# A minibinder against a bacterial HEPN domain-containing protein

The binder covered a surface of this bacterial HEPN domain-containing protein formed by a lysine-bearing loop, the helix that follows it, a second helix and a more distant loop. No binding was measured: all structures and outcomes here came from structure prediction.

Target sequence: MNTHVEKWLNYAKADLEAAEVLVTHPKSFYSYQLTVLHCHQAIEKILKTFIVSNGGMPKKVHNLIYLLQESGLKLSKEIEEYVATLNPHYQPARYPDITYKGPILRYNEKTAKEHFKNTKEAFECIEKNIIQKK

Starting binder, 93 residues: MTRKEALEEFKKLMKEDKDVKEAQKKAEKDEDKFDDFLNAIFDLIASAPNSEKSKKVTIHFAEIAVKSKIPKELFDNMDKDKDLQDALIDLFQ

Backbone model:
């Protein structure tokens, strides 16, 4: 793994680590919303890491479904469905007025823990494809 | 609702959405702004109240977007993609 790919991977890992801290040591209601934001960002960056590892230049797009398709990765249907479920959380998790665009998204301990669990599974699957690159 | 009617309704929403409209103008003048145009369209799709139908539209739109480099190519690809058009029919019903 070259230094450029490693830097991308470390940035992606940092978001996963942030999500873990927030969901396990919450300080406020907003900790759960930030958990999901960091889950989204972890997946965005690990997908971009995979694209970079294959010699590509990832687009400046935040949509996870787009990035998964751009990557050419073939993941289980369950993981791909979760990535699609995580995808809309980019915008609401960043803006205090999240009810202005799209459906109301629930951020609480249960949903944040579910997001972190599923994000970690997807992240590790994508990471294996980077490390075991064929 | 026909595939053509669904696609034209989607194009109308894109023209009416301030963020998509502004991003389209920039992308028509500068290819480096195309990603911003895609992001604005993805946000428009995500704004739909039925998240399951919105997800389906996002999936098919993303397949088109990966193949496109400029707005003209994107619109040409949308015109040809029946799966996207069928997903839009479902979304608007």
């Amino acid at each position: 793994m070259n230094t450029h790919v490693e830097k991308w991977l470390n940035y992606a890992k940092a978001d996963l680590e942030a999500a873990e801290v927030l969901v396990t040591h919450p300080k406020s209601f907003y900790s759960y919303q930030l958990t999901v934001l960091h889950c989204h960002q972890a997946i965005e960056k690990i997908l971009k890491t995979f694209i970079v590892s294959n010699g590509g230049m990832p687009k400046k797009v935040h949509n996870l479904i787009y990035l998964l398709q751009e990557s050419g990765l073939k993941l289980s249907k369950e993981i791909e469905e979760y990535v699609a479920t995580l995808n809309p959380h980019y915008q609401p998790a960043r803006y205090p007025d999240i009810t202005y665009k799209g459906p109301i998204l629930r951020y609480n301990e249960k949903t944040a823990k579910e997001h972190f669990k599923n994000t970690k599974e997807a992240f590790e699957c994508i990471e294996k494809n980077i490390i075991q690159k064929k | 609702m026909t595939r053509k009617e669904a696609l034209e309704e989607f194009k109308k929403l894109m023209k009416e959405d301030k963020d998509v409209k502004e991003a389209q103008k920039k992308a028509e003048k500068d290819e480096d702004k195309f990603d911003d145009f895609l992001n604005a369209i993805f946000d428009l799709i995500a704004s739909a109240p039925n998240s399951e139908k919105s997800k389906k539209v996002t999936i098919h739109f993303a397949e088109i977007a990966v193949k496109s480099k400029i707005p003209k190519e994107l619109f040409d690809n949308m015109d040809k993609d029946k799966d996207l058009q069928d997903a839009l029919i479902d979304l608007f019903q």

Binder helix 3 lay along the target's K59–N63 loop and reached its Y66, while helix 4 covered the target's I65, Y66, Q69, E70 and A84. Binder D19 and S47 met target K101. Each mutant was made from the running best, initially this design, and compared with it. Edits always refer to the binder.

## The patch around target V61 and Y66

The first mutant combined D35A, L38E and A62V. Binder D35 had rested against target K59, K60 and V61 and hydrogen-bonded to the K60 backbone; L38 had touched target V61 and Y66, and A62 target I65 and Y66. Computed binding went down sharply. No reliable complex emerged, and the lost hydrogen bond, a charge on a nonpolar patch or crowding could each have been responsible.

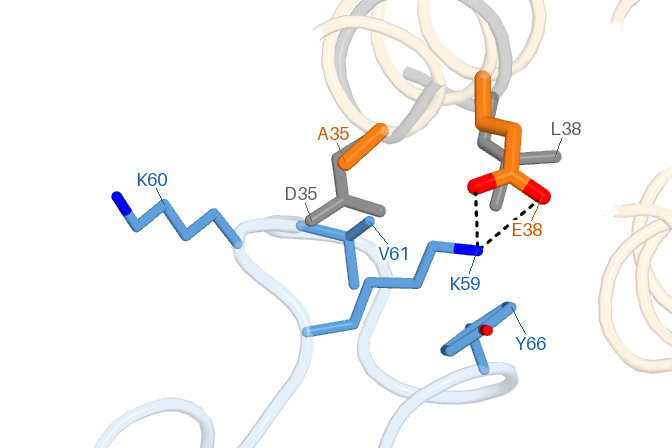
D35A and L38E near target K59, K60, V61 and Y66, with old side chains gray, new ones orange and target residues blue. Here and below, any dashes link polar atoms that lie close in one sampled model; only those that persist from model to model count as bonds in the text.

L38Y and N39T replaced that same leucine and an asparagine that hydrogen-bonded to the backbone of target K60 and H62. The mutant came out far behind in the prediction. Its placement was uncertain; tyrosine may have been too bulky, or threonine too short to reach the backbone.

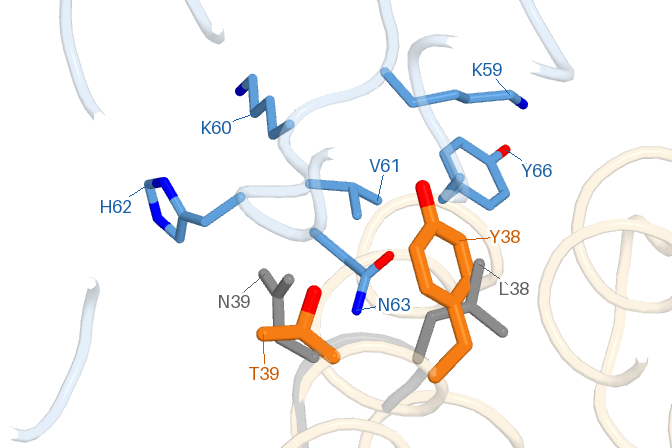
L38Y and N39T overlaid on the earlier pose, with target K59–N63 and Y66.

A62K put lysine in place of the alanine lying against target I65 and Y66. This was predicted to be severely damaging. No dependable binding mode remained, suggesting that this close, nonpolar contact could not accommodate a long, charged side chain.

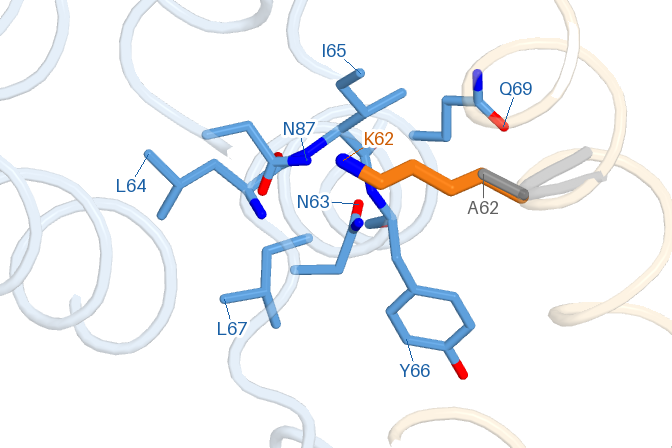
A62K overlaid on the earlier pose, with target N63–L67, Q69 and N87.

N39L removed the amide bonded to the target's loop backbone, and A65Q enlarged an alanine touching target Y66. Predicted binding was much weaker, with no convincing pose. Leucine cannot form side-chain hydrogen bonds and glutamine needs more room, so either edit was a plausible cause.

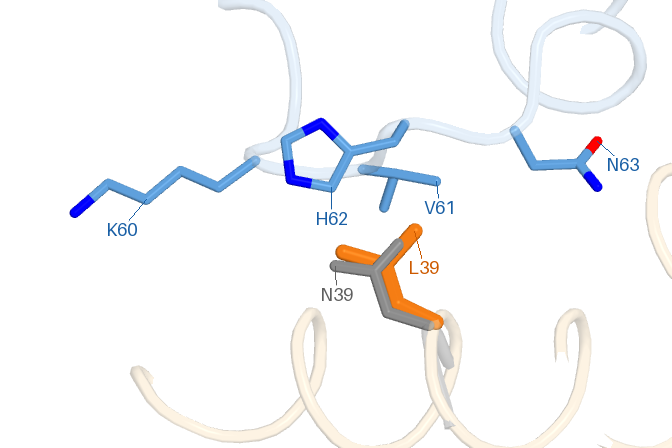
N39L overlaid on the earlier pose, with target K60–N63.

D35N neutralized the aspartate beside target K59 and K60, while S51F changed a serine without a steady target contact. The pair badly underperformed in silico and could not be placed reliably. Attraction to the lysines may have been lost, although the large phenylalanine could also have interfered.

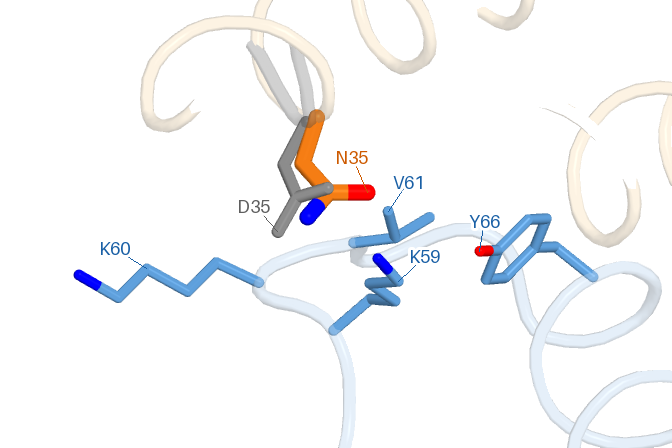
D35N overlaid on the earlier pose, with target K59, K60, V61 and Y66.

## From the binder's loop to target Q91 and E70

I70S altered a binder loop residue that made no persistent contact with the target. Computed binding went up, and this mutant became the running best. The serine made no steady contact either, but binder N39 gained packing against target V61, and the salt bridge from binder D19 to target K101 disappeared. The contacts did not clearly explain the gain, which may have been indirect.

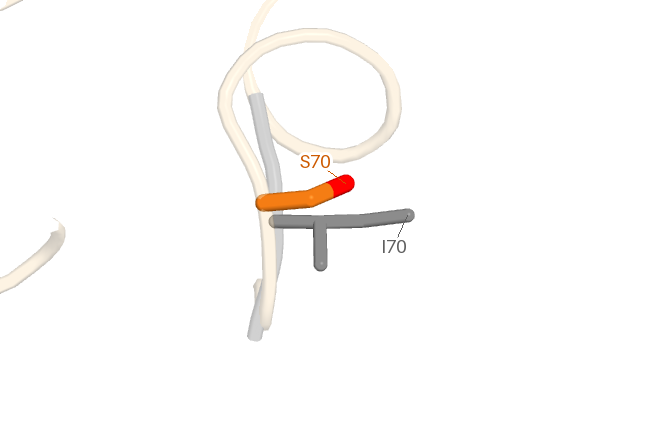
I70S, with no target residue close enough to be drawn.

A46E lengthened an alanine that only grazed target Y100, G102 and P103. It was predicted to be tolerated, with essentially no change, and was not retained. The glutamate hydrogen-bonded to target N63 and touched N87; the cost of removing water from its charge may have offset these contacts.

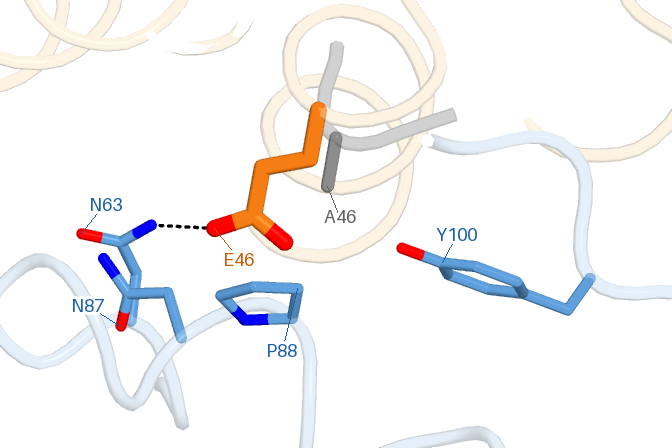
A46E with target N63, N87, P88 and Y100.

D35V and A46K replaced the aspartate on the target's K59–V61 loop and the same lightly engaged alanine. This mutant came out far behind in the prediction, lacking a credible pose. Valine could not keep the aspartate's hydrogen bond, but the added lysine may have mattered too.

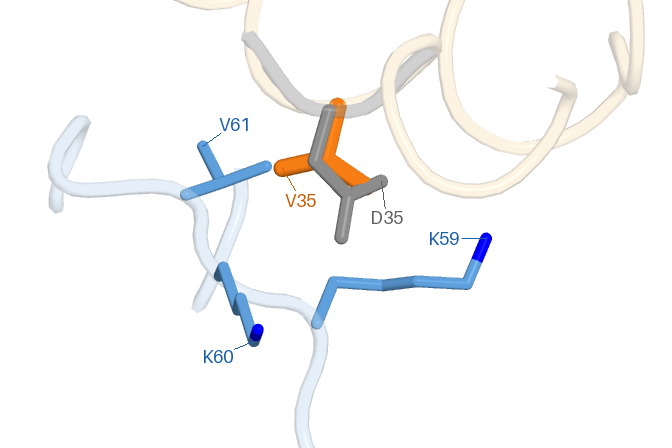
D35V overlaid on the earlier pose, with target K59, K60 and V61.

D43S shortened an aspartate that, in the running best, hydrogen-bonded to target Q91. Predicted binding was far weaker. The complex was no longer well defined, suggesting that the aspartate's reach or charge helped hold helix 3 in place.

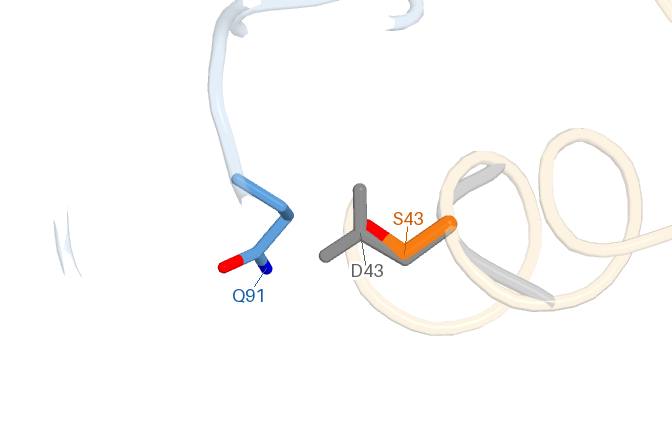
D43S overlaid on the earlier pose, with target Q91.

L38S, V66E and P71L came together. Binder L38 had covered target V61 and Y66, binder V66 had lain against target Y66, Q69 and E70, and P71 had no regular contact. Computed binding dropped steeply, leaving no trustworthy pose. Serine offered less nonpolar surface, and glutamate might have repelled target E70, but the effects were not separable.

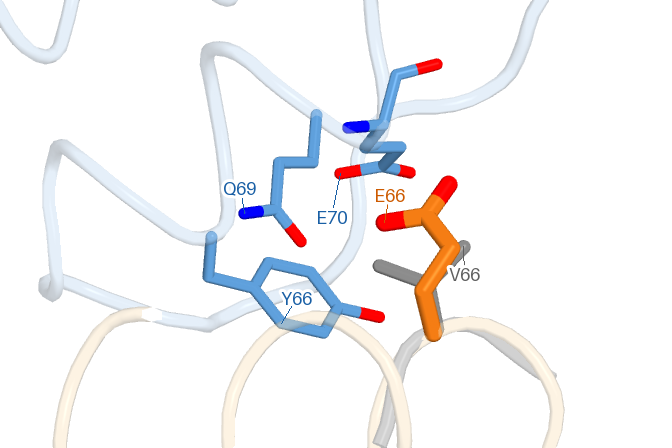
V66E overlaid on the earlier pose, with target Y66, Q69 and E70.

## Around target N63, P103 and A84

The next mutant carried A46E, S51L and E63N. Binder A46 had skimmed the target's Y100–P103 loop, S51 by now touched target P103, and the backbone of E63 hydrogen-bonded to target Q69. The combination outperformed the running best in silico and replaced it. Binder E46 again engaged target N63 and N87, L51 rested on P103, and the new asparagine bonded to Q69, while binder I59 lost its backbone bond to Q69. Since A46E alone had been neutral, the gain probably required another edit, perhaps leucine's better cover of proline or the removal of an acid near target E70.

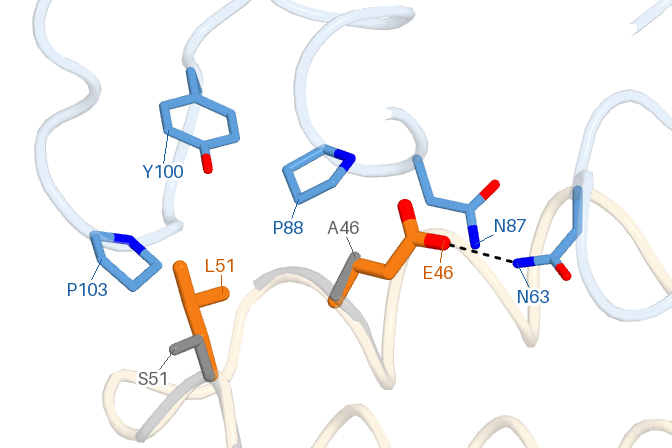
A46E and S51L with target N63, N87, P88, Y100 and P103.

E46K reversed the charge of the glutamate that bonded to target N63 and touched N87. It was predicted to be highly damaging. Lysine merely brushed target N87, P88, Q91 and P103. Because alanine had served without the hydrogen bond, lysine's positive charge or length probably added a penalty of its own.

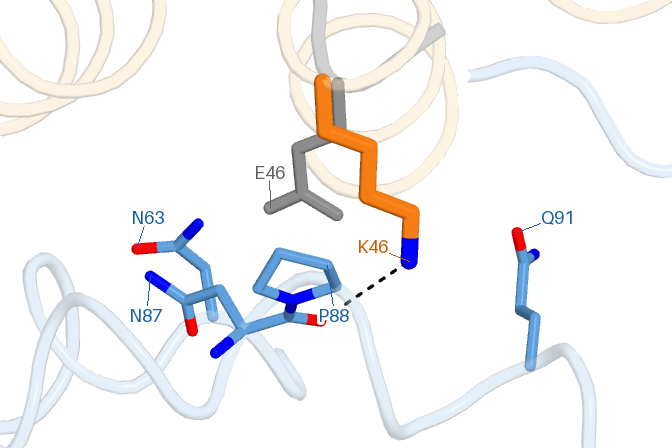
E46K with target N63, N87, P88 and Q91.

F42N exchanged a ring lying across target V61, N63 and Y66 for a small amide. Predicted binding became much weaker. The asparagine touched and hydrogen-bonded to target N63, whereas binder E46 lost its bond there and touched P88. Binder K55 gained a salt bridge to target E81 and a hydrogen bond to T85. These additions apparently could not replace the ring's nonpolar packing on V61 and Y66.

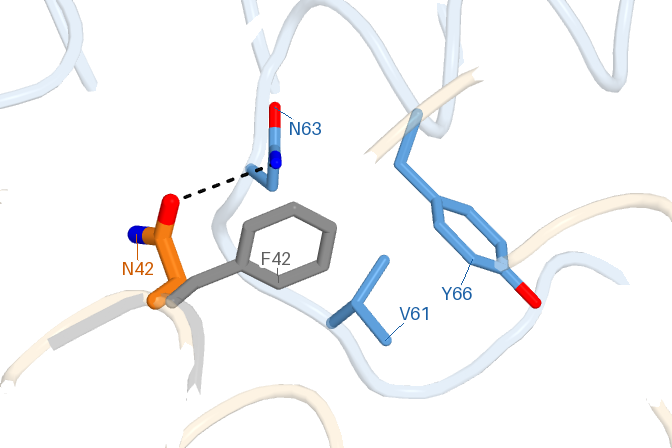
F42N with target V61, N63 and Y66.

N50D changed a loop residue with no lasting target contact, and K55R a lysine resting on target A84. The mutant came out ahead in the prediction and became the running best. Binder D50 remained unengaged, R55 still touched A84, and the backbone bond from binder I59 to target Q69 returned. Helix 4 may have settled more favorably, but neither edit could be credited alone.

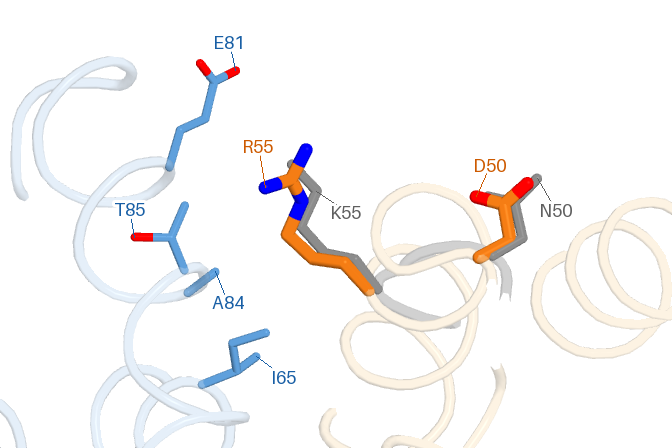
K55R and N50D with target I65, E81, A84 and T85.

## Along the target's K59–E70 stretch and P103

D35E lengthened the acid on the target's K59–V61 loop, and L51M replaced the leucine on target P103. Computed binding went down substantially. Binder E35 kept the backbone bond to K60 but no longer packed against that residue, binder L38 lost target V61, and M51 still touched P103. Charge alone may therefore have been insufficient at position 35, although methionine could have contributed to the decline.

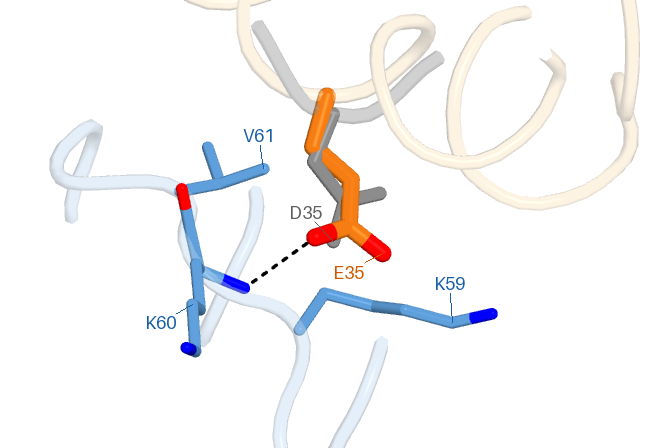
D35E with target K59, K60 and V61.

L38M and P49R changed the leucine spanning target V61 and Y66 and a loop proline that scarcely met target P103. The pair underperformed in silico. Methionine kept only Y66, binder D35 also lost V61, and arginine just grazed target K101–I104. Poorer coverage of V61 or a looser binder loop could explain the result.

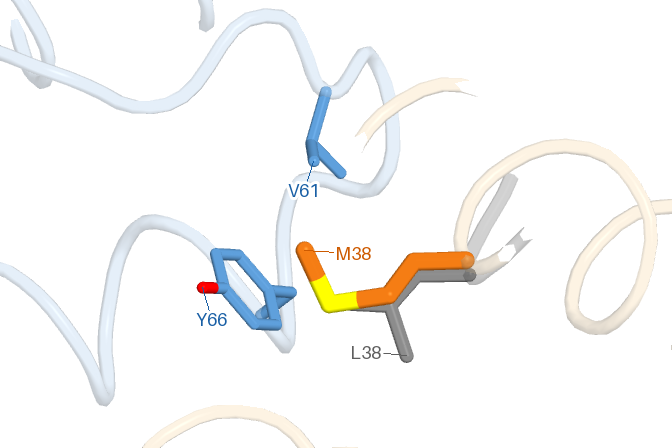
L38M with target V61 and Y66.

A65L enlarged the alanine against target Y66, while V66A trimmed the valine touching target Y66, Q69 and E70. This was predicted to be very damaging. No settled pose resulted, suggesting that bulk could not simply be shifted between these neighbors.

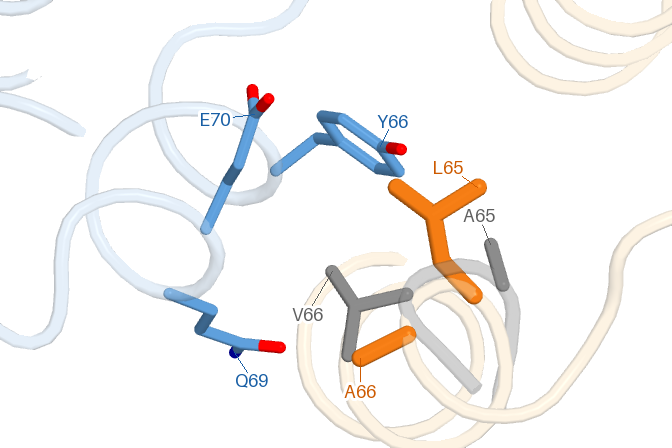
V66A and A65L overlaid on the earlier pose, with target Y66, Q69 and E70.

E46T, L51A and R55K altered the residues bonding to target N63, covering P103 and touching A84, respectively. The mutant came out behind in the prediction. Threonine only brushed target Q91, alanine lost P103, and lysine kept A84, while binder D43 gained packing on Q91. The lost contacts offered a likely reason, without identifying a single culprit.

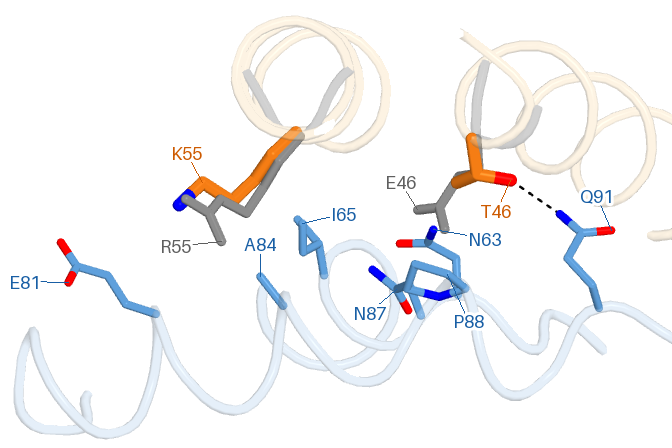
E46T and R55K with target N63, I65, E81, A84, N87, P88 and Q91.

V66Y put an aromatic ring in place of the valine against target Y66, Q69 and E70. Predicted binding was weaker. The new tyrosine kept target Y66 and Q69 but not E70, and binder I59 lost its backbone bond to Q69. The larger side chain probably fitted less snugly.

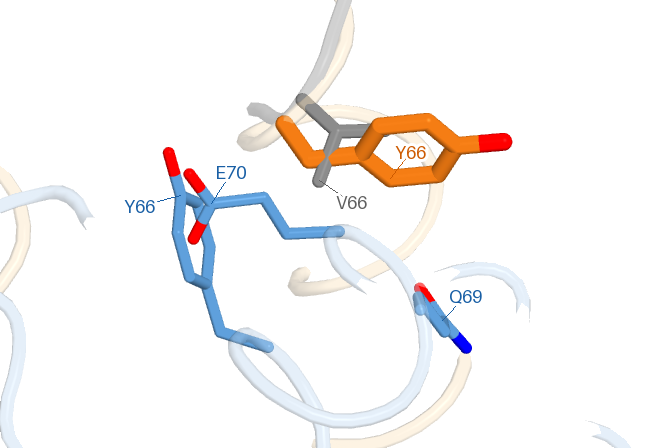
V66Y with target Y66, Q69 and E70.

## The resulting interface

The overall best design carried A46E, N50D, S51L, K55R, E63N and I70S. It came out far ahead of the start in the prediction, with a confidently modelled interface.

Its sequence: MTRKEALEEFKKLMKEDKDVKEAQKKAEKDEDKFDDFLNAIFDLIESAPDLEKSRKVTIHFANIAVKSKSPKELFDNMDKDKDLQDALIDLFQ

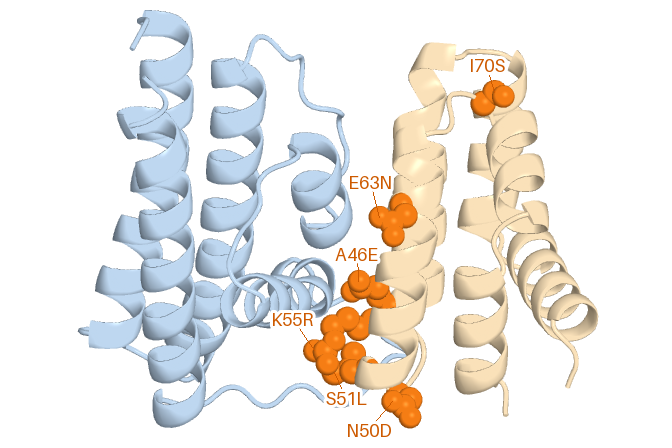
The whole final complex, with the target pale blue, the binder pale orange and side chains that differ from the start as orange spheres.

The predictions favored nonpolar cover over target V61, I65 and Y66: binder F42 and L38 on helix 3, and small A62 and compact V66 on helix 4. Binder T58, I59 and A65 completed this surface. Around it, they favored short polar side chains: binder D43 for target Q91, and D35 and N39 for the loop backbone at K60 and H62, although the latter two were only changed alongside other edits.

At the margins, the favored combinations placed binder E46 against target N63, leucine 51 on P103, arginine 55 on A84 and asparagine 63 on Q69, with S70 and D50 outside the steady contacts. The salt bridge to target K101 appeared dispensable. The predictions argued against lysine at binder positions 46 and 62, serine at 43, tyrosine at 66, and trading the ring at 42 for a small polar group, even one that made a new hydrogen bond.